The target was a Hint domain-containing protein from Shimia.

Target sequence: MSLATNEQLPLDEFPDADCAEGNEFTGVWTIPGFLGKTKVMTSFGNLPIEALRLRDPVKTRSGHFRKVAWVDQLSLDRDFTFDVPDALPVQIGRGTLGPNFPLTDVCMSPEQIILPTKHGGKPVLARDLVGRPRIIRPFPRTFTYYLFHCGQPEDVLVDGMWCQTSP

Starting nanobody, numbered sequentially along the chain: QVQLVESGGGLVQAGGSLRLSCAASRSIADFSIMGWYRQAPGKQRELVADIASDGDTKYADSVKGRFTIARDNAKNTAYLQMNSLKPEDTAVYYCNASIGDEDFEFLWGQGTQVTVSS

Co-folded model of the target and the binder:
Amino acid sequence: MSLATNEQLPLDEFPDADCAEGNEFTGVWTIPGFLGKTKVMTSFGNLPIEALRLRDPVKTRSGHFRKVAWVDQLSLDRDFTFDVPDALPVQIGRGTLGPNFPLTDVCMSPEQIILPTKHGGKPVLARDLVGRPRIIRPFPRTFTYYLFHCGQPEDVLVDGMWCQTSP
Amino acid sequence: QVQLVESGGGLVQAGGSLRLSCAASRSIADFSIMGWYRQAPGKQRELVADIASDGDTKYADSVKGRFTIARDNAKNTAYLQMNSLKPEDTAVYYCNASIGDEDFEFLWGQGTQVTVSS
């Protein structure tokens, strides 16, 4: 199944046999998110994102705790990811973005925006980190992205990384 | 701008050894990962080995037990000791580094040729 099945996008022919990631699918993956065991800092400490509930107070970069206003999840399997390989996660290895940063291996959507710790540093998409040491695209049979926001744009602390959320 | 300069490549007979060096133009204390990739003609660039700032190492399966990566922060250099070389190890070897404190900076060296004759 494809999220783009109801869209009127320009379509190429099916891809050549030598271009499996090519043009069989015309949809674009744009959804951020994290796999469920990913830790999010709250007023009560780190919680796995799969356990995050409405009204949980998450730590934000401004220093305030903001209540979760919305949660969702998207479960994907190989039938979908064969058609939409851009949906496959990015695995960011422990310590790859700085000493002890992230604290553990973290899997997220390629569309997830991460902020550098340096003030004024340029936000990056997780997919733009692929190719660095220990930053890869795993190919799981099934996986689930968990999503949330606080009703307004907030930068939240995910396993030591500042990550952007928005409605 | 930070530069990475590889050295130590060359021609060696099968079964021989080489040590590659990757010298950085500034302190590597801020580098999160330093590593080596290689690319043989007609093939994609592949990871050989990397080393994190805490000393943790990873190796490609094809080189485990034969290659050893190390970093020397005092000399701002990463090393790849290559033992028991095989003709299949023939490639251009590239040093790579990730710097975590800036805009996630990511650097490549220009490469050094390693040729293993049978």

All structures and binding outcomes described here were computed, not measured.

The first mutant changed binder isoleucine 33 to valine in CDR1 and phenylalanine 106 to valine in CDR3. It ranked lower than the starting design, which remained the parent. Val33 still lay against target Thr96 and Pro133 but no longer reached Arg134, while Val106 kept the contacts with target Arg132 and Pro133. The shorter reach at position 33 may have mattered, but neither replacement was tested alone.

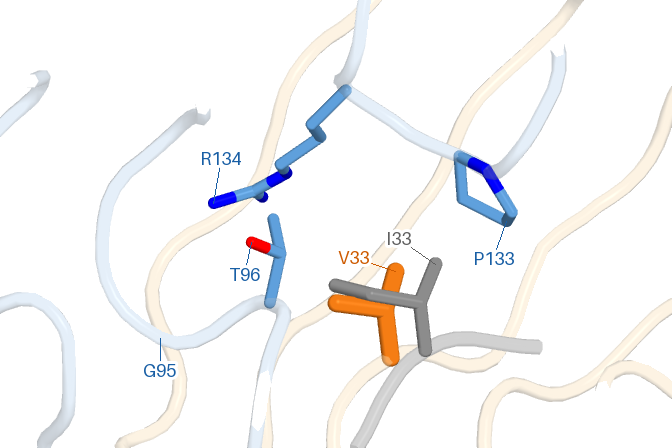
Isoleucine 33 to valine beside target Thr96, Pro133 and Arg134, with the old side chain gray, the new one orange and target residues blue. Here and below, any dashes link polar atoms that lie close in one sampled model; only those that persist from model to model count as bonds in the text.

Changing glutamate 102 to aspartate in CDR3 left the ranking about the same, and the parent was kept. Both acidic side chains rested against target Lys118, so this contact apparently tolerated the loss of a methylene group.

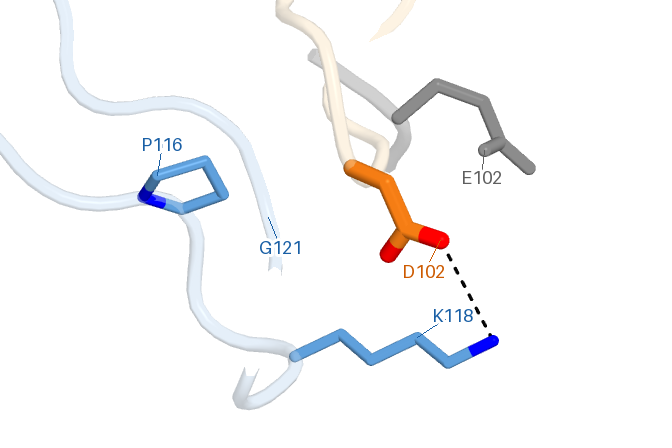
Glutamate 102 to aspartate, with target Pro116, Lys118 and Gly121.

The next mutant combined aspartate 101 to arginine with glutamate 102 to aspartate. It was predicted to bind better and became the parent. Asp101 had only grazed target Lys118, whereas Arg101 formed main-chain hydrogen bonds with target Leu97 and Thr117 and lay against target Phe101. Asp102 hydrogen-bonded to target Thr117 and the Lys118 backbone, and binder Asp103 gained a salt bridge to Lys118. Since Asp102 alone had been neutral, the arginine probably helped, by itself or with its neighbor, perhaps by settling the loop backbone against the target.

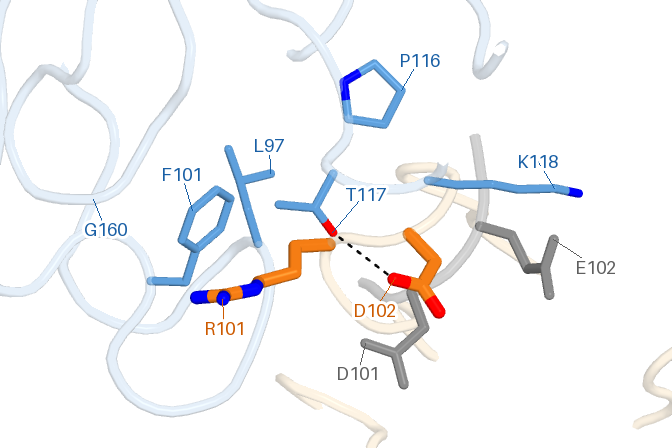
Aspartate 101 to arginine and glutamate 102 to aspartate, with target Leu97, Phe101, Thr117 and Lys118.

With serine 32 to glycine in CDR1, the modelled interface improved, and the replacement was carried forward. The serine's hydrogen bond to the target Thr96 backbone disappeared, but binder Ile33 now paired its own backbone with Thr96. Binder Gly100 gained main-chain bonds with target Leu97 and Thr117, although Arg101 lost some contacts. Removing the side chain may have let the two backbones fit more closely.

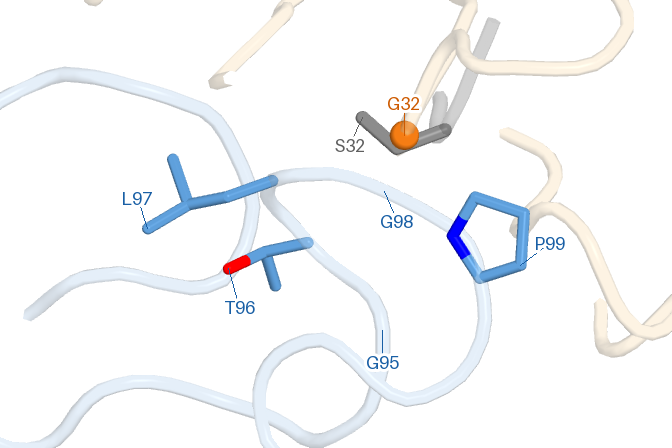
Serine 32 to glycine, alongside target Gly95 through Pro99.

Isoleucine 33 to phenylalanine was paired with arginine 101 to histidine. This mutant ranked far lower and was discarded. Phe33 added contact with target Gly95 but lost the main-chain bond to Thr96. His101 kept a backbone bond to target Thr117 and exchanged the one to Lys118 for one to Leu97. The ring at position 33 may have wedged the backbones apart, though the histidine could have shared the blame.

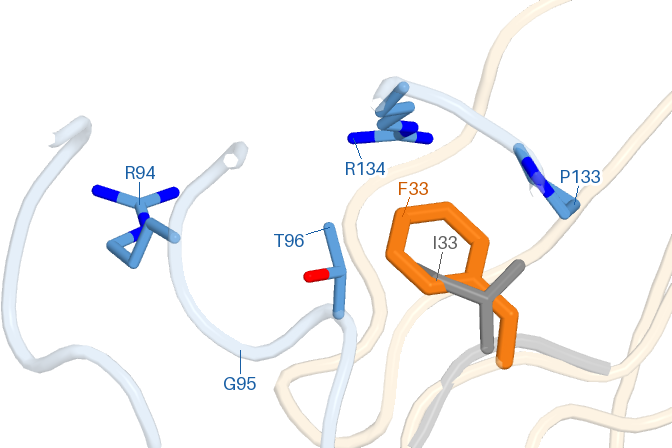
Isoleucine 33 to phenylalanine, with target Gly95, Thr96, Pro133 and Arg134.

Serine 53 to aspartate in CDR2, together with arginine 101 to aspartate, left predicted binding essentially unchanged, so the parent stayed. Asp53 touched target Pro99 as the serine had. Asp101 kept the backbone bond to target Lys118 but not to Thr117, and binder Asp102 lost a salt bridge to Lys118, while binder Phe104 gained contact with target Pro123. In this background, a positive charge at position 101 appeared dispensable.

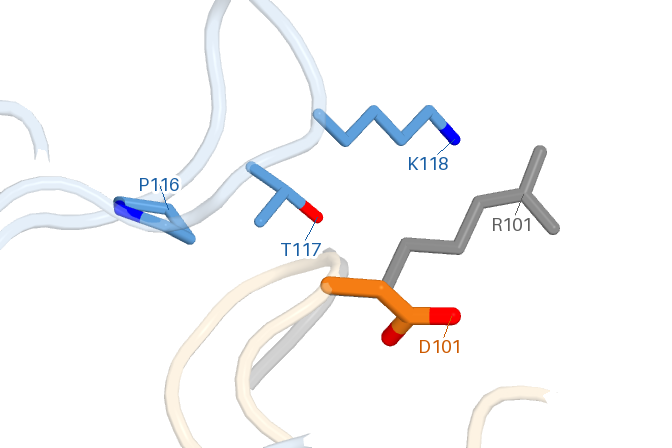
Arginine 101 to aspartate, with target Pro116, Thr117 and Lys118.

A mutant carrying aspartate 30 to tyrosine in CDR1 and aspartate 50 to glutamate in CDR2 ranked about level with the parent and was not adopted. Either residue at position 30 only skirted target Leu97 through Pro99. Glu50 preserved the salt bridge to target Arg134, suggesting that charge mattered more there than length.

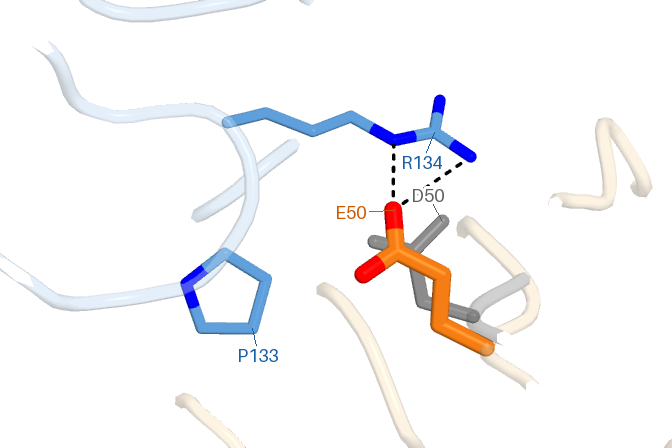
Aspartate 50 to glutamate, with target Pro133 and Arg134.

Aspartate 103 to asparagine and phenylalanine 106 to alanine were made together in CDR3. The mutant was superior by the score and became the parent. Both positions gave up contacts: Asp103 had hydrogen-bonded to the backbone of target Lys122, and Phe106 had covered target Arg132 and Pro133. Elsewhere, binder Tyr37 and Ser98 gained hydrogen bonds to the backbones of target Gly131 and Thr96, respectively, and binder Leu47 met Pro133. The pair may have let the nanobody's framework sit closer, but their separate effects were unresolved.

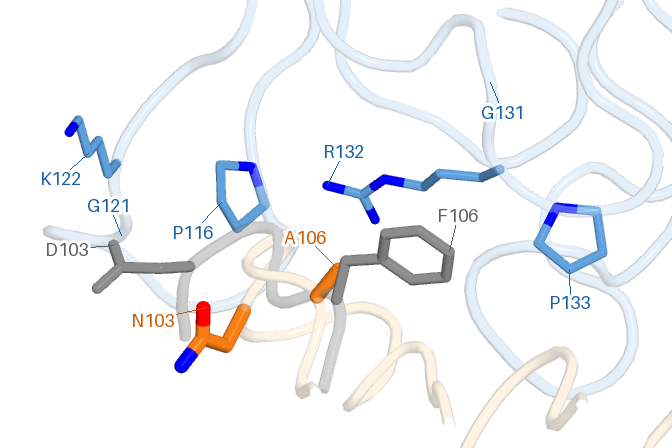
Aspartate 103 to asparagine and phenylalanine 106 to alanine, with target Lys122, Gly131, Arg132 and Pro133.

On changing alanine 106 to glutamate, the modelled interface deteriorated, and alanine was retained. Glu106 reached target Arg132 but formed no salt bridge. Although CDR3 gained backbone bonds, binder Tyr37 lost its bond to target Gly131, and binder Leu47 and Asp50 parted from Pro133. The longer side chain seemed to gain its contact at the framework's expense.

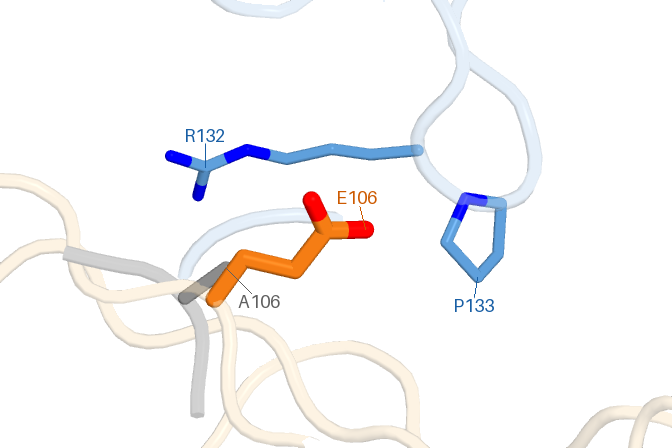
Alanine 106 to glutamate, with target Arg132 and Pro133.

Glycine 32 to histidine, combined with serine 53 to aspartate, was predicted to bind far worse, and neither was kept. His32 pressed against target Gly98 and Pro99, Asp53 drew away from Pro99, and binder Ile33 and Ser98 both lost their hydrogen bonds to target Thr96. Asp53 had been tolerated in another pairing, so crowding by the histidine was the likelier, though unproven, cause.

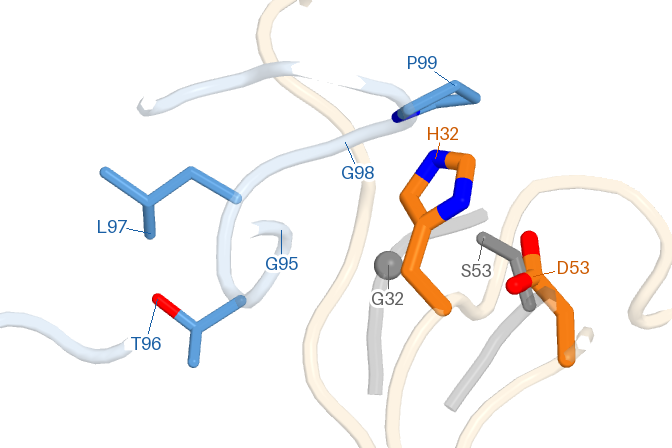
Glycine 32 to histidine and serine 53 to aspartate, alongside target Gly95 through Pro99.

Threonine 57 to glutamate in CDR2 came with serine 98 to lysine in CDR3. The mutant was far inferior by the score and was dropped. In the parent, Thr57 had hardly reached target Arg134, while Ser98 bonded to the target Thr96 backbone. The mutant could not be placed reliably on the target, so no new contacts explained the result. A long, positive lysine may have fitted poorly near target Arg132.

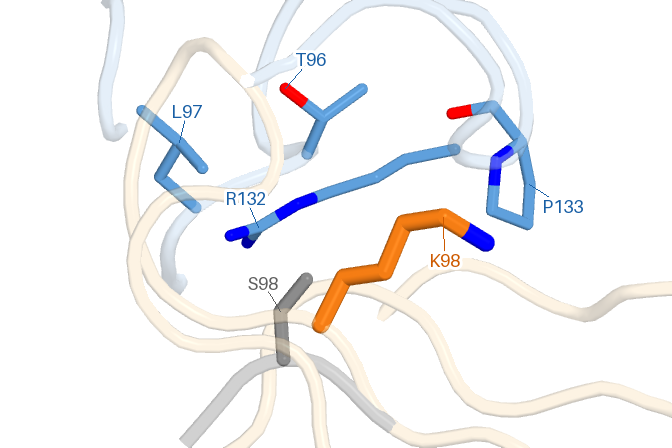
Serine 98 to lysine, with the mutant laid onto the parent's pose beside target Thr96, Leu97, Arg132 and Pro133.

Arginine 101 to isoleucine and alanine 106 to tyrosine were together expected to hurt binding, and the parent stood. Ile101 lost the arginine's contacts with target Leu97, Pro99 and Phe101 and engaged Lys118 instead. Tyr106 bonded to the target Gly131 backbone and covered Arg132 and Pro133, while binder Tyr37 and Leu47 lost their hold on that segment. This resembled the trade seen with Glu106, though either replacement could have contributed.

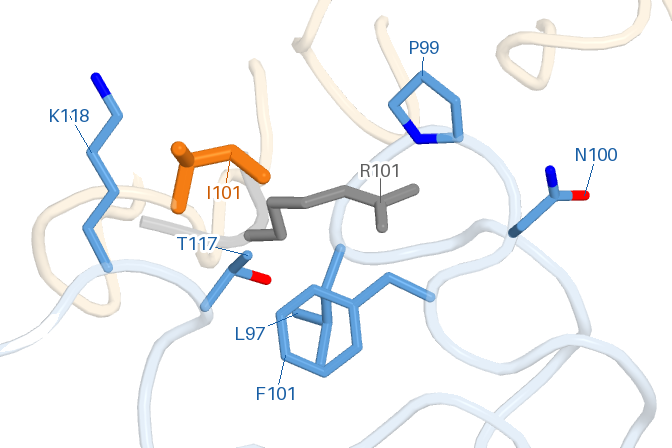
Arginine 101 to isoleucine, with target Leu97, Pro99, Phe101, Thr117 and Lys118.

Alanine 52 to leucine in CDR2 was joined by phenylalanine 104 to histidine in CDR3. The modelled interface deteriorated sharply, and both were rejected. Leu52 lay against target Arg94 and Arg134, where alanine had made little contact. Phe104 had nestled among target Phe101, Ile114, Leu115, Pro116 and Val124, but His104 kept only Val124 and a backbone bond to Arg132. A smaller, more polar ring probably suited this hydrophobic patch poorly, although its effect was not isolated.

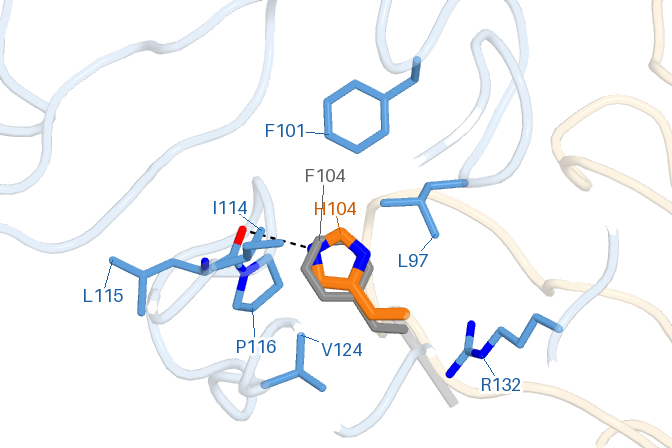
Phenylalanine 104 to histidine, with target Phe101, Ile114, Leu115, Pro116 and Val124.

The single replacement of aspartate 50 to arginine ranked far lower and was not kept. Asp50 had touched target Pro133 and formed a salt bridge with Arg134. The mutant adopted a different pose, with Arg50 bonded to the backbone of target Phe82. Given that glutamate had been tolerated, repulsion from Arg134 was a plausible cause.

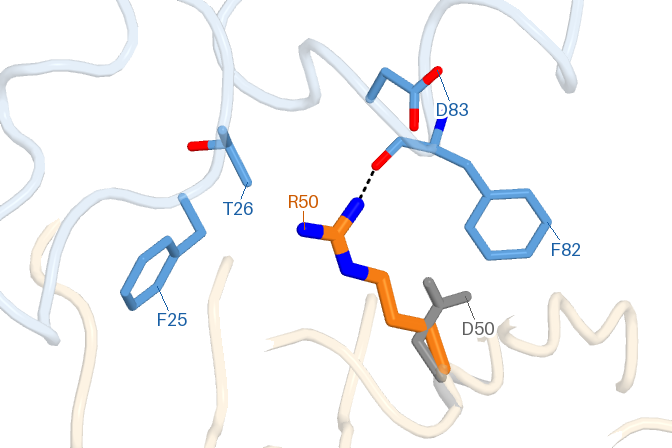
Aspartate 50 to arginine, with the parent laid onto the mutant's pose near target Phe25, Thr26, Phe82 and Asp83.

With serine 98 to valine, the nanobody was predicted to bind far worse, so serine remained. Val98 touched target Leu97 and Arg132 but had no hydroxyl to bond with the Thr96 backbone, and a new bond from binder Ser53 to target Gly95 did not compensate. Together with the Lys98 mutant, this suggested a need for a small, polar side chain.

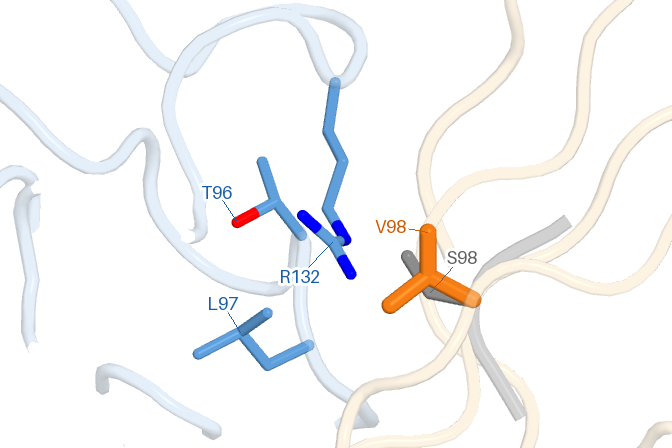
Serine 98 to valine, with target Thr96, Leu97 and Arg132.

The best design carried serine 32 to glycine, aspartate 101 to arginine, glutamate 102 to aspartate, aspartate 103 to asparagine and phenylalanine 106 to alanine. It ranked far higher than the starting nanobody, and its interface was predicted with confidence.

Final sequence: QVQLVESGGGLVQAGGSLRLSCAASRSIADFGIMGWYRQAPGKQRELVADIASDGDTKYADSVKGRFTIARDNAKNTAYLQMNSLKPEDTAVYYCNASIGRDNFEALWGQGTQVTVSS

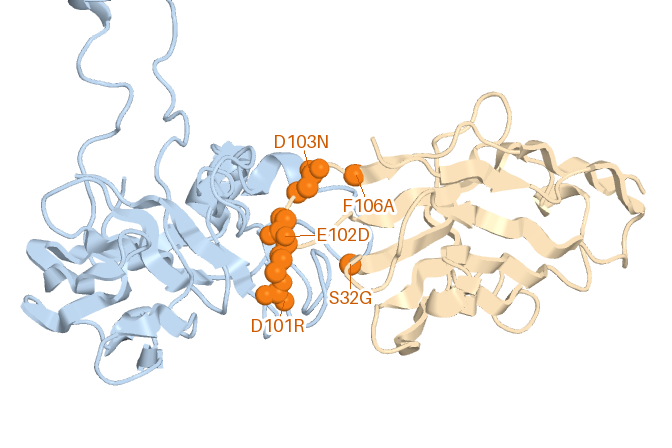
The whole final complex, with the target pale blue, the binder pale orange and side chains that differ from the start as orange spheres.

Against this target, the predictions favored a hydrophobic aromatic ring at binder position 104, facing target Phe101, Ile114, Leu115, Pro116 and Val124, and acidic side chains at binder positions 50 and 56, facing target Arg134. They also favored hydrogen bonds to the target's loop backbones: binder Ile33 and Ser98 held Thr96, with glycine at position 32 apparently leaving room, while binder Arg101 and Asp102 held Thr117 and Lys118. A small alanine at position 106 went with framework contacts from Tyr37 and Leu47 to target Gly131 and Pro133.

The predictions disfavored arginine at binder position 50, valine at 98 and glutamate at 106. Less certainly, because the replacements came in pairs, they disfavored rings at 32, 33 and 106, lysine at 98 and a polar ring at 104. A larger side chain that added contacts of its own often ranked lower when backbone hydrogen bonds or framework contacts were lost in exchange.